# Designing a minibinder against nuclear receptor 2C2-associated protein-like isoform X1

The target was nuclear receptor 2C2-associated protein-like isoform X1 from Thoracicalcarea.

Target sequence: MVISILPDARITVSSVLNRDVKQFGSKYLTDGDEETCWNSHQGSPQYICARLAAPRRPTELQLQFQGGFAGGDCWLEAGDAPDQLRRLHAFYPENVNRLQTFPVDCPEPVTHVKVVFNTSTDFFGRVVVYKFDLLADESPKTAADDPAT

Starting binder: GLSREEILERVFRRLKKKYGDDVEITVLDYARFEEQNKAYVDLLVRKGKKILVAYASVDLNEQ

Modelled complex:
């Protein structure tokens, strides 16, 4: 069984349209509202960073874009500090509005995950994301967020 | 070919057909490429409390 690891995470983004965080900011990535979204500024790359409250091993990434503003040439990075990220692997979104789920191969618990949209289907490089989630296995074997005390 | 103003008029007309005449439209980005015979536009479309980003491309030498 997988559960979201984002409820207590700090989420930041590469840019926000017009710097208007109240209207287009990162809080809309996890608010569960289909009518609110993160809108990036123009340009590439764009990215989402999650700082997890405890070490976790994500196994799934979920993203819902606005069609026309989907990420392209994408990959995941992970590590234990913002300056210690290592590339995990690429993933390949479709340019559609529906929620998309991608497997994540993260071999060890991490506290930082970065989702990189190196290009966009938009000519100007903008991405628009209605939902972002990272999920991990909460079974007893995967209590990576509570390493032996 | 088409001027920036003519391009934007066509794009606004397309968006109003798609979303209704009561939308507010703001241009976010505009780029013109004579060699590709294209202009590209990103726009913000507001209908009441709903806001979305839209895009269009227009051929410079077509109707």
């Amino acid at each position: 069984m997988v559960i979201s690891i984002l409820p207590d995470a700090r989420i930041t983004v590469s840019s926000v349209l017009n710097r208007d965080v109240k209207q287009f900011g990162s809080k809309y990535l996890t608010d569960g509202d289909e009518e609110t979204c993160w809108n990036s500024h123009q340009g590439s790359p764009q990215y989402i960073c999650a700082r997890l409250a405890a070490p976790r091993r994500p196994t799934e990434l979920q993203l819902q874009f606005q069609g026309g503003f989907a990420g392209g040439d994408c990959w995941l990075e992970a590590g234990d500090a913002p300056d210690q990220l290592r590339r995990l692997h690429a993933f390949y979104p479709e340019n559609v509005n529906r929620l998309q789920t991608f497997p994540v191969d993260c071999p060890e618990p991490v506290t930082h995950v970065k989702v990189v949209f190196n290009t966009s289907t938009d000519f100007f490089g903008r991405v628009v994301v209605y939902k972002f989630d990272l999920l991990a296995d909460e079974s007893p074997k995967t209590a990576a967020d509570d390493p032996a005390t | 070919g088409l001027s920036r103003e003519e391009i934007l008029e066509r794009v606004f007309r397309r968006l109003k057909k798609k979303y209704g005449d009561d939308v507010e439209i703001t241009v976010l980005d505009y780029a013109r490429f004579e060699e590709q015979n294209k202009a590209y536009v990103d726009l913000l479309v507001r209908k009441g409390k709903k806001i979305l980003v839209a895009y269009a491309s227009v051929d410079l030498n077509e109707q």

All structures and binding outcomes here came from computational predictions, not measurements.

## The binder's three strands

The first candidate put phenylalanine in place of both Tyr40 and Leu44 on the binder's second strand, and ranked far below the starting template. Position 40 still lay against target Phe123 and Phe124, and 44 against target Phe24. Elsewhere, binder Asp29 lost its hydrogen bond to target Gln42, Lys50 its salt bridge to target Glu35, and Val53 its contact with target Arg126, suggesting a wider disturbance.

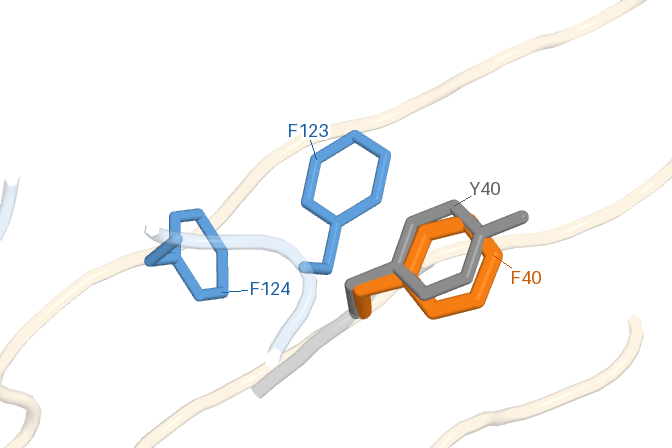
Phenylalanine (orange) in place of Tyr40 (gray), with target Phe123 and Phe124 (blue). Throughout, dashed lines are the polar contacts of just the one model drawn; the discussion ignores those that don't recur across predictions.

Glutamate in place of Asp29, arginine in place of Lys50 and proline in place of Val53 left predicted binding about level. The salt bridges from 29 and 50 disappeared, as did a backbone hydrogen bond to target Gln66, while proline nestled against target Gln66, Phe69 and Val128. New packing may have offset the polar losses.

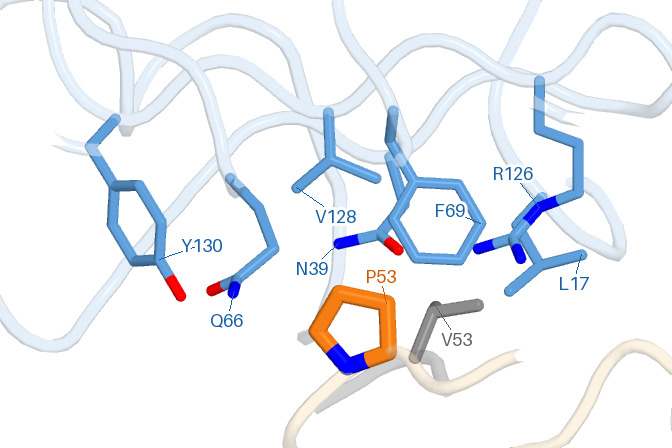
Proline in place of Val53, with target Gln66, Phe69, Arg126 and Val128.

Leucine in place of Asp29, glutamine in place of Tyr55 and threonine in place of Ser57 brought a large predicted loss. Asp29 had paired with target Arg126 and Tyr55 had covered target Gly68 and Phe69, while Ser57 had no consistent partner. The candidate could not be placed reliably, leaving the cause unclear.

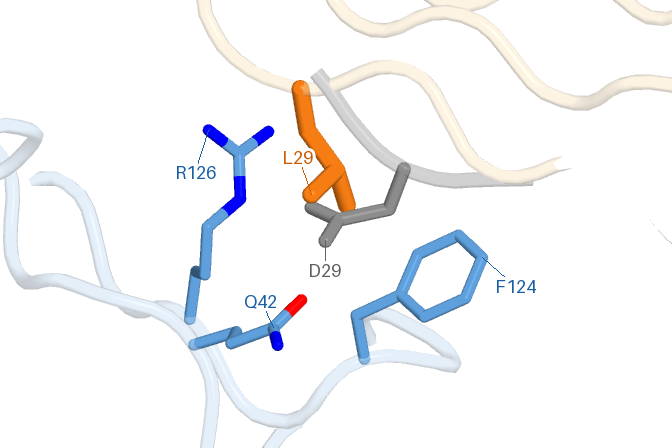
Leucine in place of Asp29, with target Gln42, Phe124 and Arg126.

Isoleucine in place of Leu52 and glutamine in place of Tyr55, both on the third strand, ranked higher, and this candidate became the template. Position 52 still only grazed target Gln66. Gln55 kept tyrosine's packing and added hydrogen bonds to the target's Gly68 backbone and Asp122, a plausible source of the gain, although neither mutation was tested alone.

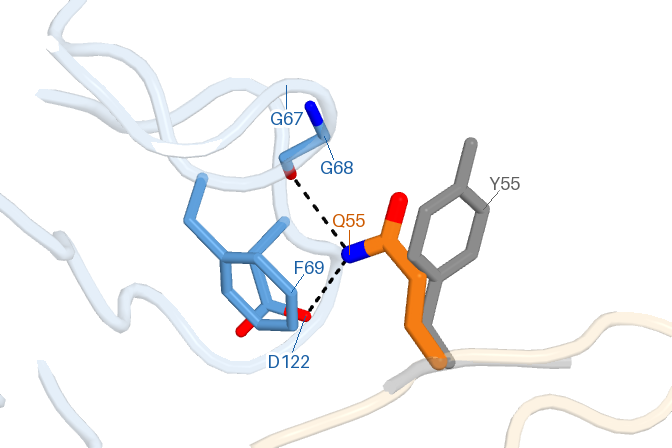
Glutamine in place of Tyr55, with target Gly68, Phe69 and Asp122.

## Around target Phe123, Phe124 and Arg126

On the first strand, leucine in place of Asp29 and valine in place of Phe33 made little difference to the ranking. Leu29 gave up the salt bridge to target Arg126 but stayed against target Gln42 and Phe124, and valine still reached target Phe123. Binder Asp42 gained contact with target Phe69, while binder Val53 lost its backbone hydrogen bond.

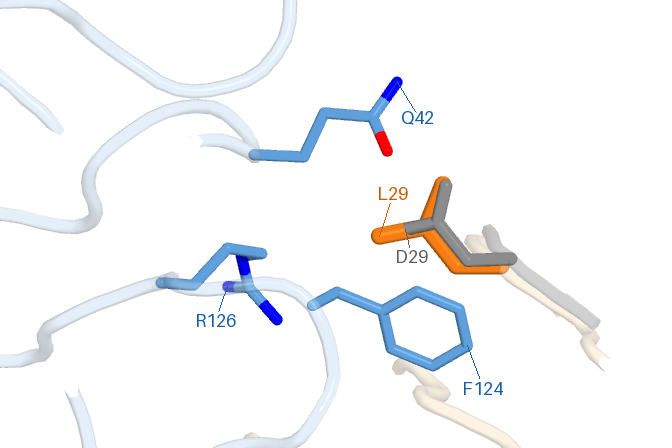
Leucine in place of Asp29, beside target Gln42, Phe124 and Arg126.

Alanine in place of Val41 with leucine in place of Asp42 was predicted to diminish binding sharply, and no dependable binding mode emerged. Val41 had only brushed target Phe124, whereas Asp42 had rested on it and formed a salt bridge with target Arg126. Removing that carboxylate seemed the likelier problem, though alanine could also have loosened the fold.

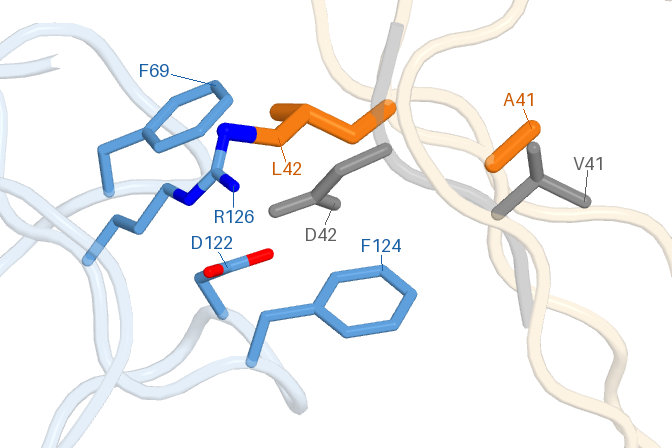
Leucine in place of Asp42 and alanine in place of Val41, with target Phe69, Asp122, Phe124 and Arg126.

A candidate with tryptophan in place of Tyr30, valine in place of Ile52 and isoleucine in place of Gln55 badly underperformed the template in silico. Positions 30 and 52 remained marginal contacts. Ile55 lost glutamine's hydrogen bonds and merely skimmed target Phe69, Asp122 and Phe123, so poorer packing there may have contributed.

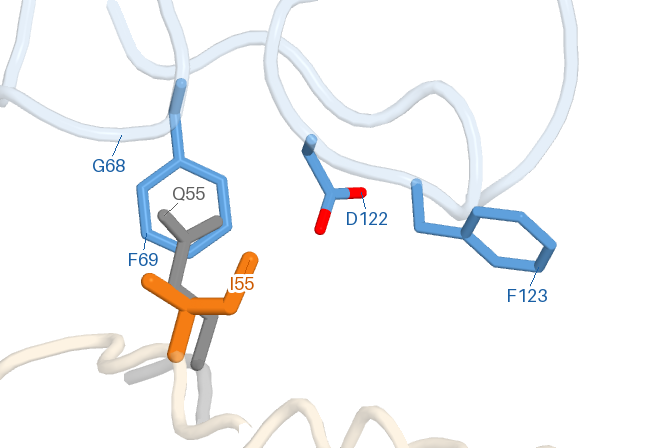
Isoleucine in place of Gln55, with target Gly68, Phe69, Asp122 and Phe123.

With leucine in place of Phe33 and glutamate in place of Asp42, predicted binding was much weaker. The contacts offered no clear explanation: Leu33 still met target Phe123, and Glu42 kept the bridge to target Arg126 while adding contact with target Phe69. Possibly the longer acid fitted poorly near the target's negatively charged Asp122.

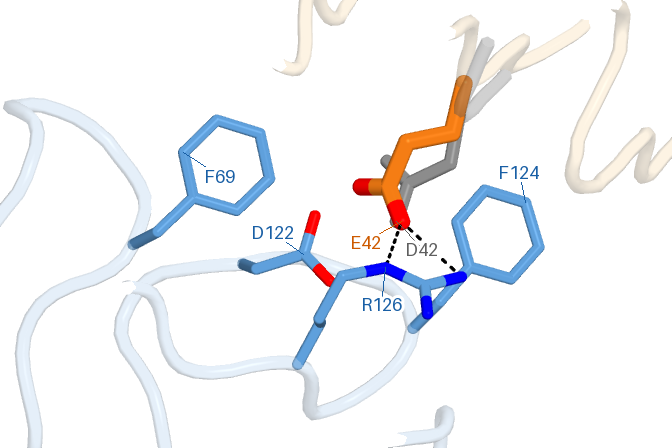
Glutamate in place of Asp42, with target Phe69, Asp122, Phe124 and Arg126.

Glutamate in place of Asp29 and tyrosine in place of Phe33 ranked alongside the template, which was retained. Both conservative mutations preserved the existing contacts, including the salt bridge from 29 to target Arg126 and the packing of 33 against target Phe123.

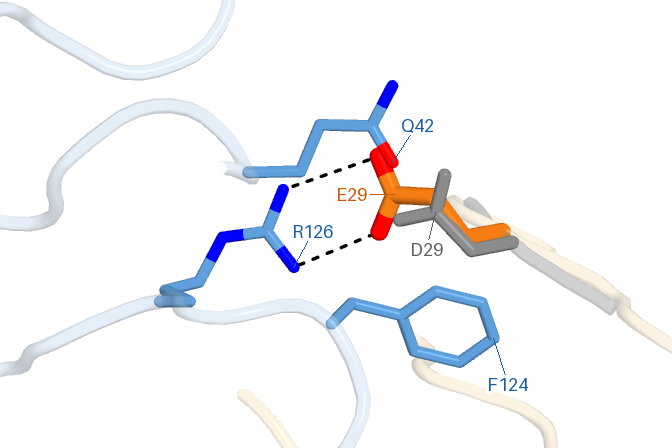
Glutamate in place of Asp29, with target Gln42, Phe124 and Arg126.

## The third strand and target Phe69

Leucine in place of Asp29, threonine in place of Gln36 and proline in place of Val53 gave a predicted gain, and all three entered the template. Leu29 kept its packing without the salt bridge, and loop position 36 still had no stable partner. Pro53, lacking an amide hydrogen, traded the backbone hydrogen bond for packing against target Gln66 and Val128 while keeping target Phe69.

Binder Asp42 and Lys50 also picked up target Phe69 and Glu35, respectively, while binder Ile51 left target Phe24. Better overall packing may explain the result, but Leu29 and Pro53 had each appeared in neutral candidates, so neither could take sole credit.

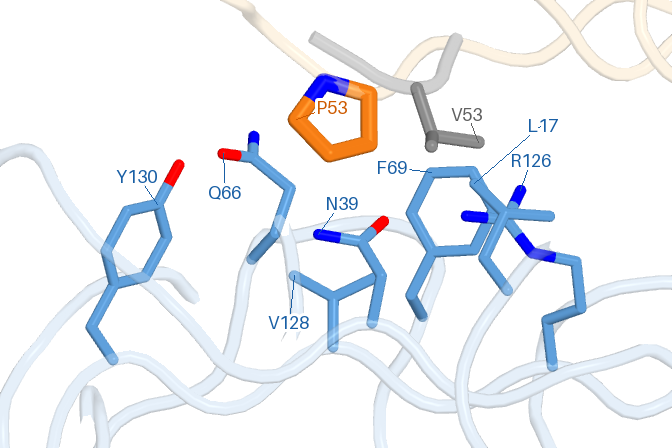
Proline in place of Val53, among target Gln66, Phe69, Val128 and Tyr130.

Alanine in place of Leu29 plus lysine in place of Gln55 ranked lower than this new template. Ala29 no longer reached target Gln42. Lys55 hydrogen-bonded to the backbones of target Gly68 and Thr121 but, despite its positive charge, did not engage target Asp122. Binder Lys50 also lost touch with target Glu35, so several losses may have added up.

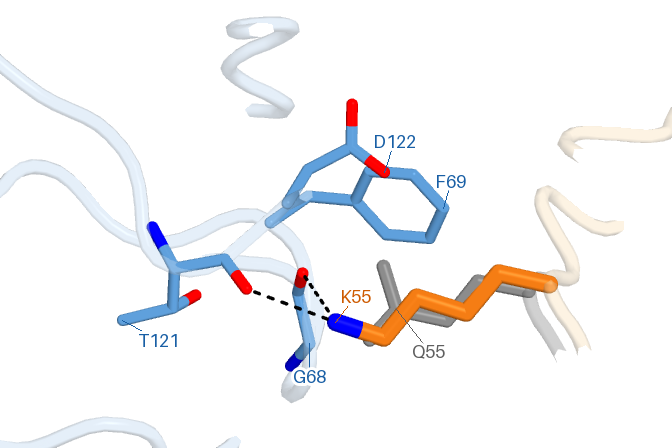
Lysine in place of Gln55, with target Gly68, Phe69, Thr121 and Asp122.

Serine in place of Leu29 and threonine in place of Gln55 produced a predicted loss. Ser29 swapped packing against target Gln42 for a hydrogen bond, and Thr55 kept the bond to target Asp122 but lost the one to target Gly68. Reduced packing at 29 or a branched side chain at 55 might have been responsible.

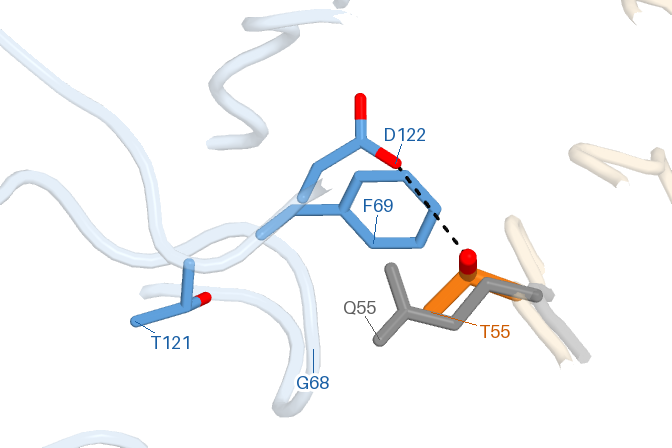
Threonine in place of Gln55, with target Gly68, Phe69, Thr121 and Asp122.

Valine in place of Phe33 with alanine in place of Gln55 outperformed the template in silico and replaced it. Val33 maintained contact with target Phe123, while Ala55 shed glutamine's hydrogen bonds and touched only target Phe69. Those bonds were evidently dispensable here. The contacts did not explain the gain, though smaller side chains may have let the surfaces settle together.

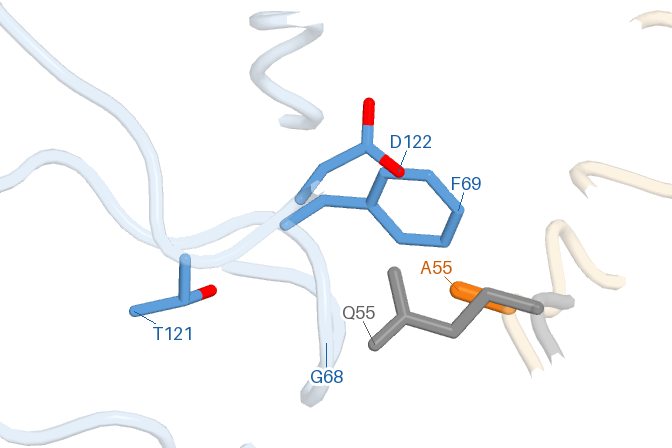
Alanine in place of Gln55, with target Gly68, Phe69, Thr121 and Asp122.

## Across the binder's sheet

Histidine in place of Tyr40 and arginine in place of Lys50 left the ranking essentially unchanged and were not kept. His40 lay against target Phe123 and Phe124 as tyrosine had, and Arg50 stayed beside target Glu35, consistent with similar side chains doing similar jobs.

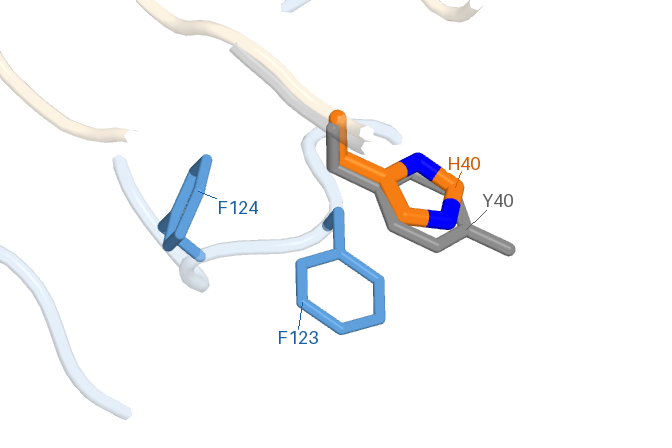
Histidine in place of Tyr40, with target Phe123 and Phe124.

Aspartate in place of Leu28 and isoleucine in place of Tyr30 ranked far lower. Position 28 lost its packing against target Leu17, position 30 lost its light touch on target Phe124, and the binder shifted. Putting a charge at a hydrophobic contact was a likely contributor.

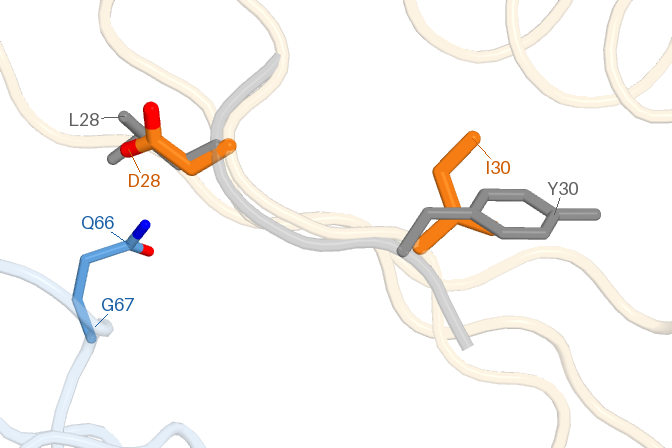
Aspartate in place of Leu28 and isoleucine in place of Tyr30, with the old binder overlaid on the new pose, and target Gln66 and Gly67.

Leucine in place of Tyr30 with phenylalanine in place of Asp42 greatly weakened predicted binding, and the complex could not be modelled with confidence. Phenylalanine could not replace aspartate's salt bridge to target Arg126. Tyr30 had scarcely contacted the target, but might have supported the binder's fold.

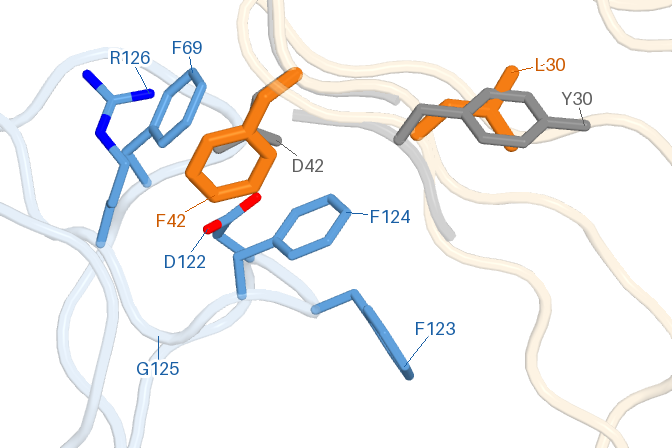
Phenylalanine in place of Asp42 and leucine in place of Tyr30, overlaid on the earlier pose, with target Phe69, Asp122, Phe124 and Arg126.

## The whole interface

The best design was the template carrying Leu29, Val33, Thr36, Ile52, Pro53 and Ala55. It ranked far above the starting binder, with a confidently predicted interface.

Best design: GLSREEILERVFRRLKKKYGDDVEITVLLYARVEETNKAYVDLLVRKGKKIIPAAASVDLNEQ

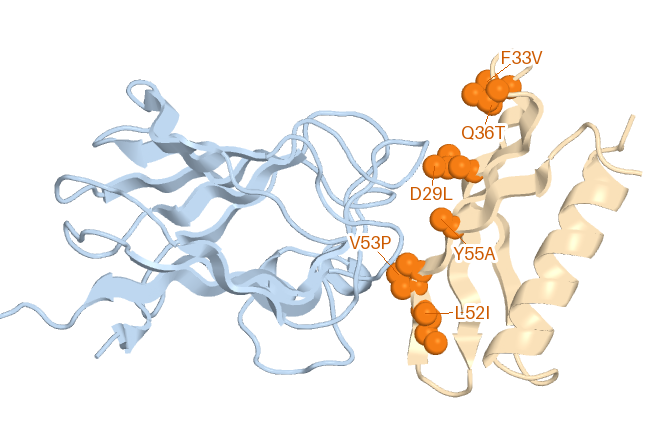
The whole complex, with the target pale blue, the binder pale orange and side chains that differ from the start as orange spheres.

The predictions favored a largely nonpolar sheet face around one short acid, binder Asp42, paired with target Arg126. Binder Leu28 covered target Leu17, while Leu29, Ala31, Val33 and Tyr40 covered the target's Phe123 and Phe124, with histidine also tolerated at 40. Against target Phe69, the preferred combination included compact Pro53 and Ala55. Binder Ile51 met target Gln23, and either lysine or arginine at 50 suited target Glu35.

The predictions disfavored candidates that replaced Asp42, even with glutamate, replaced Tyr30, put aspartate at 28, paired phenylalanines at 40 and 44, or carried isoleucine, lysine or threonine at 55. Because mutations always came in groups, these were warnings about combinations, with individual blame only inferred.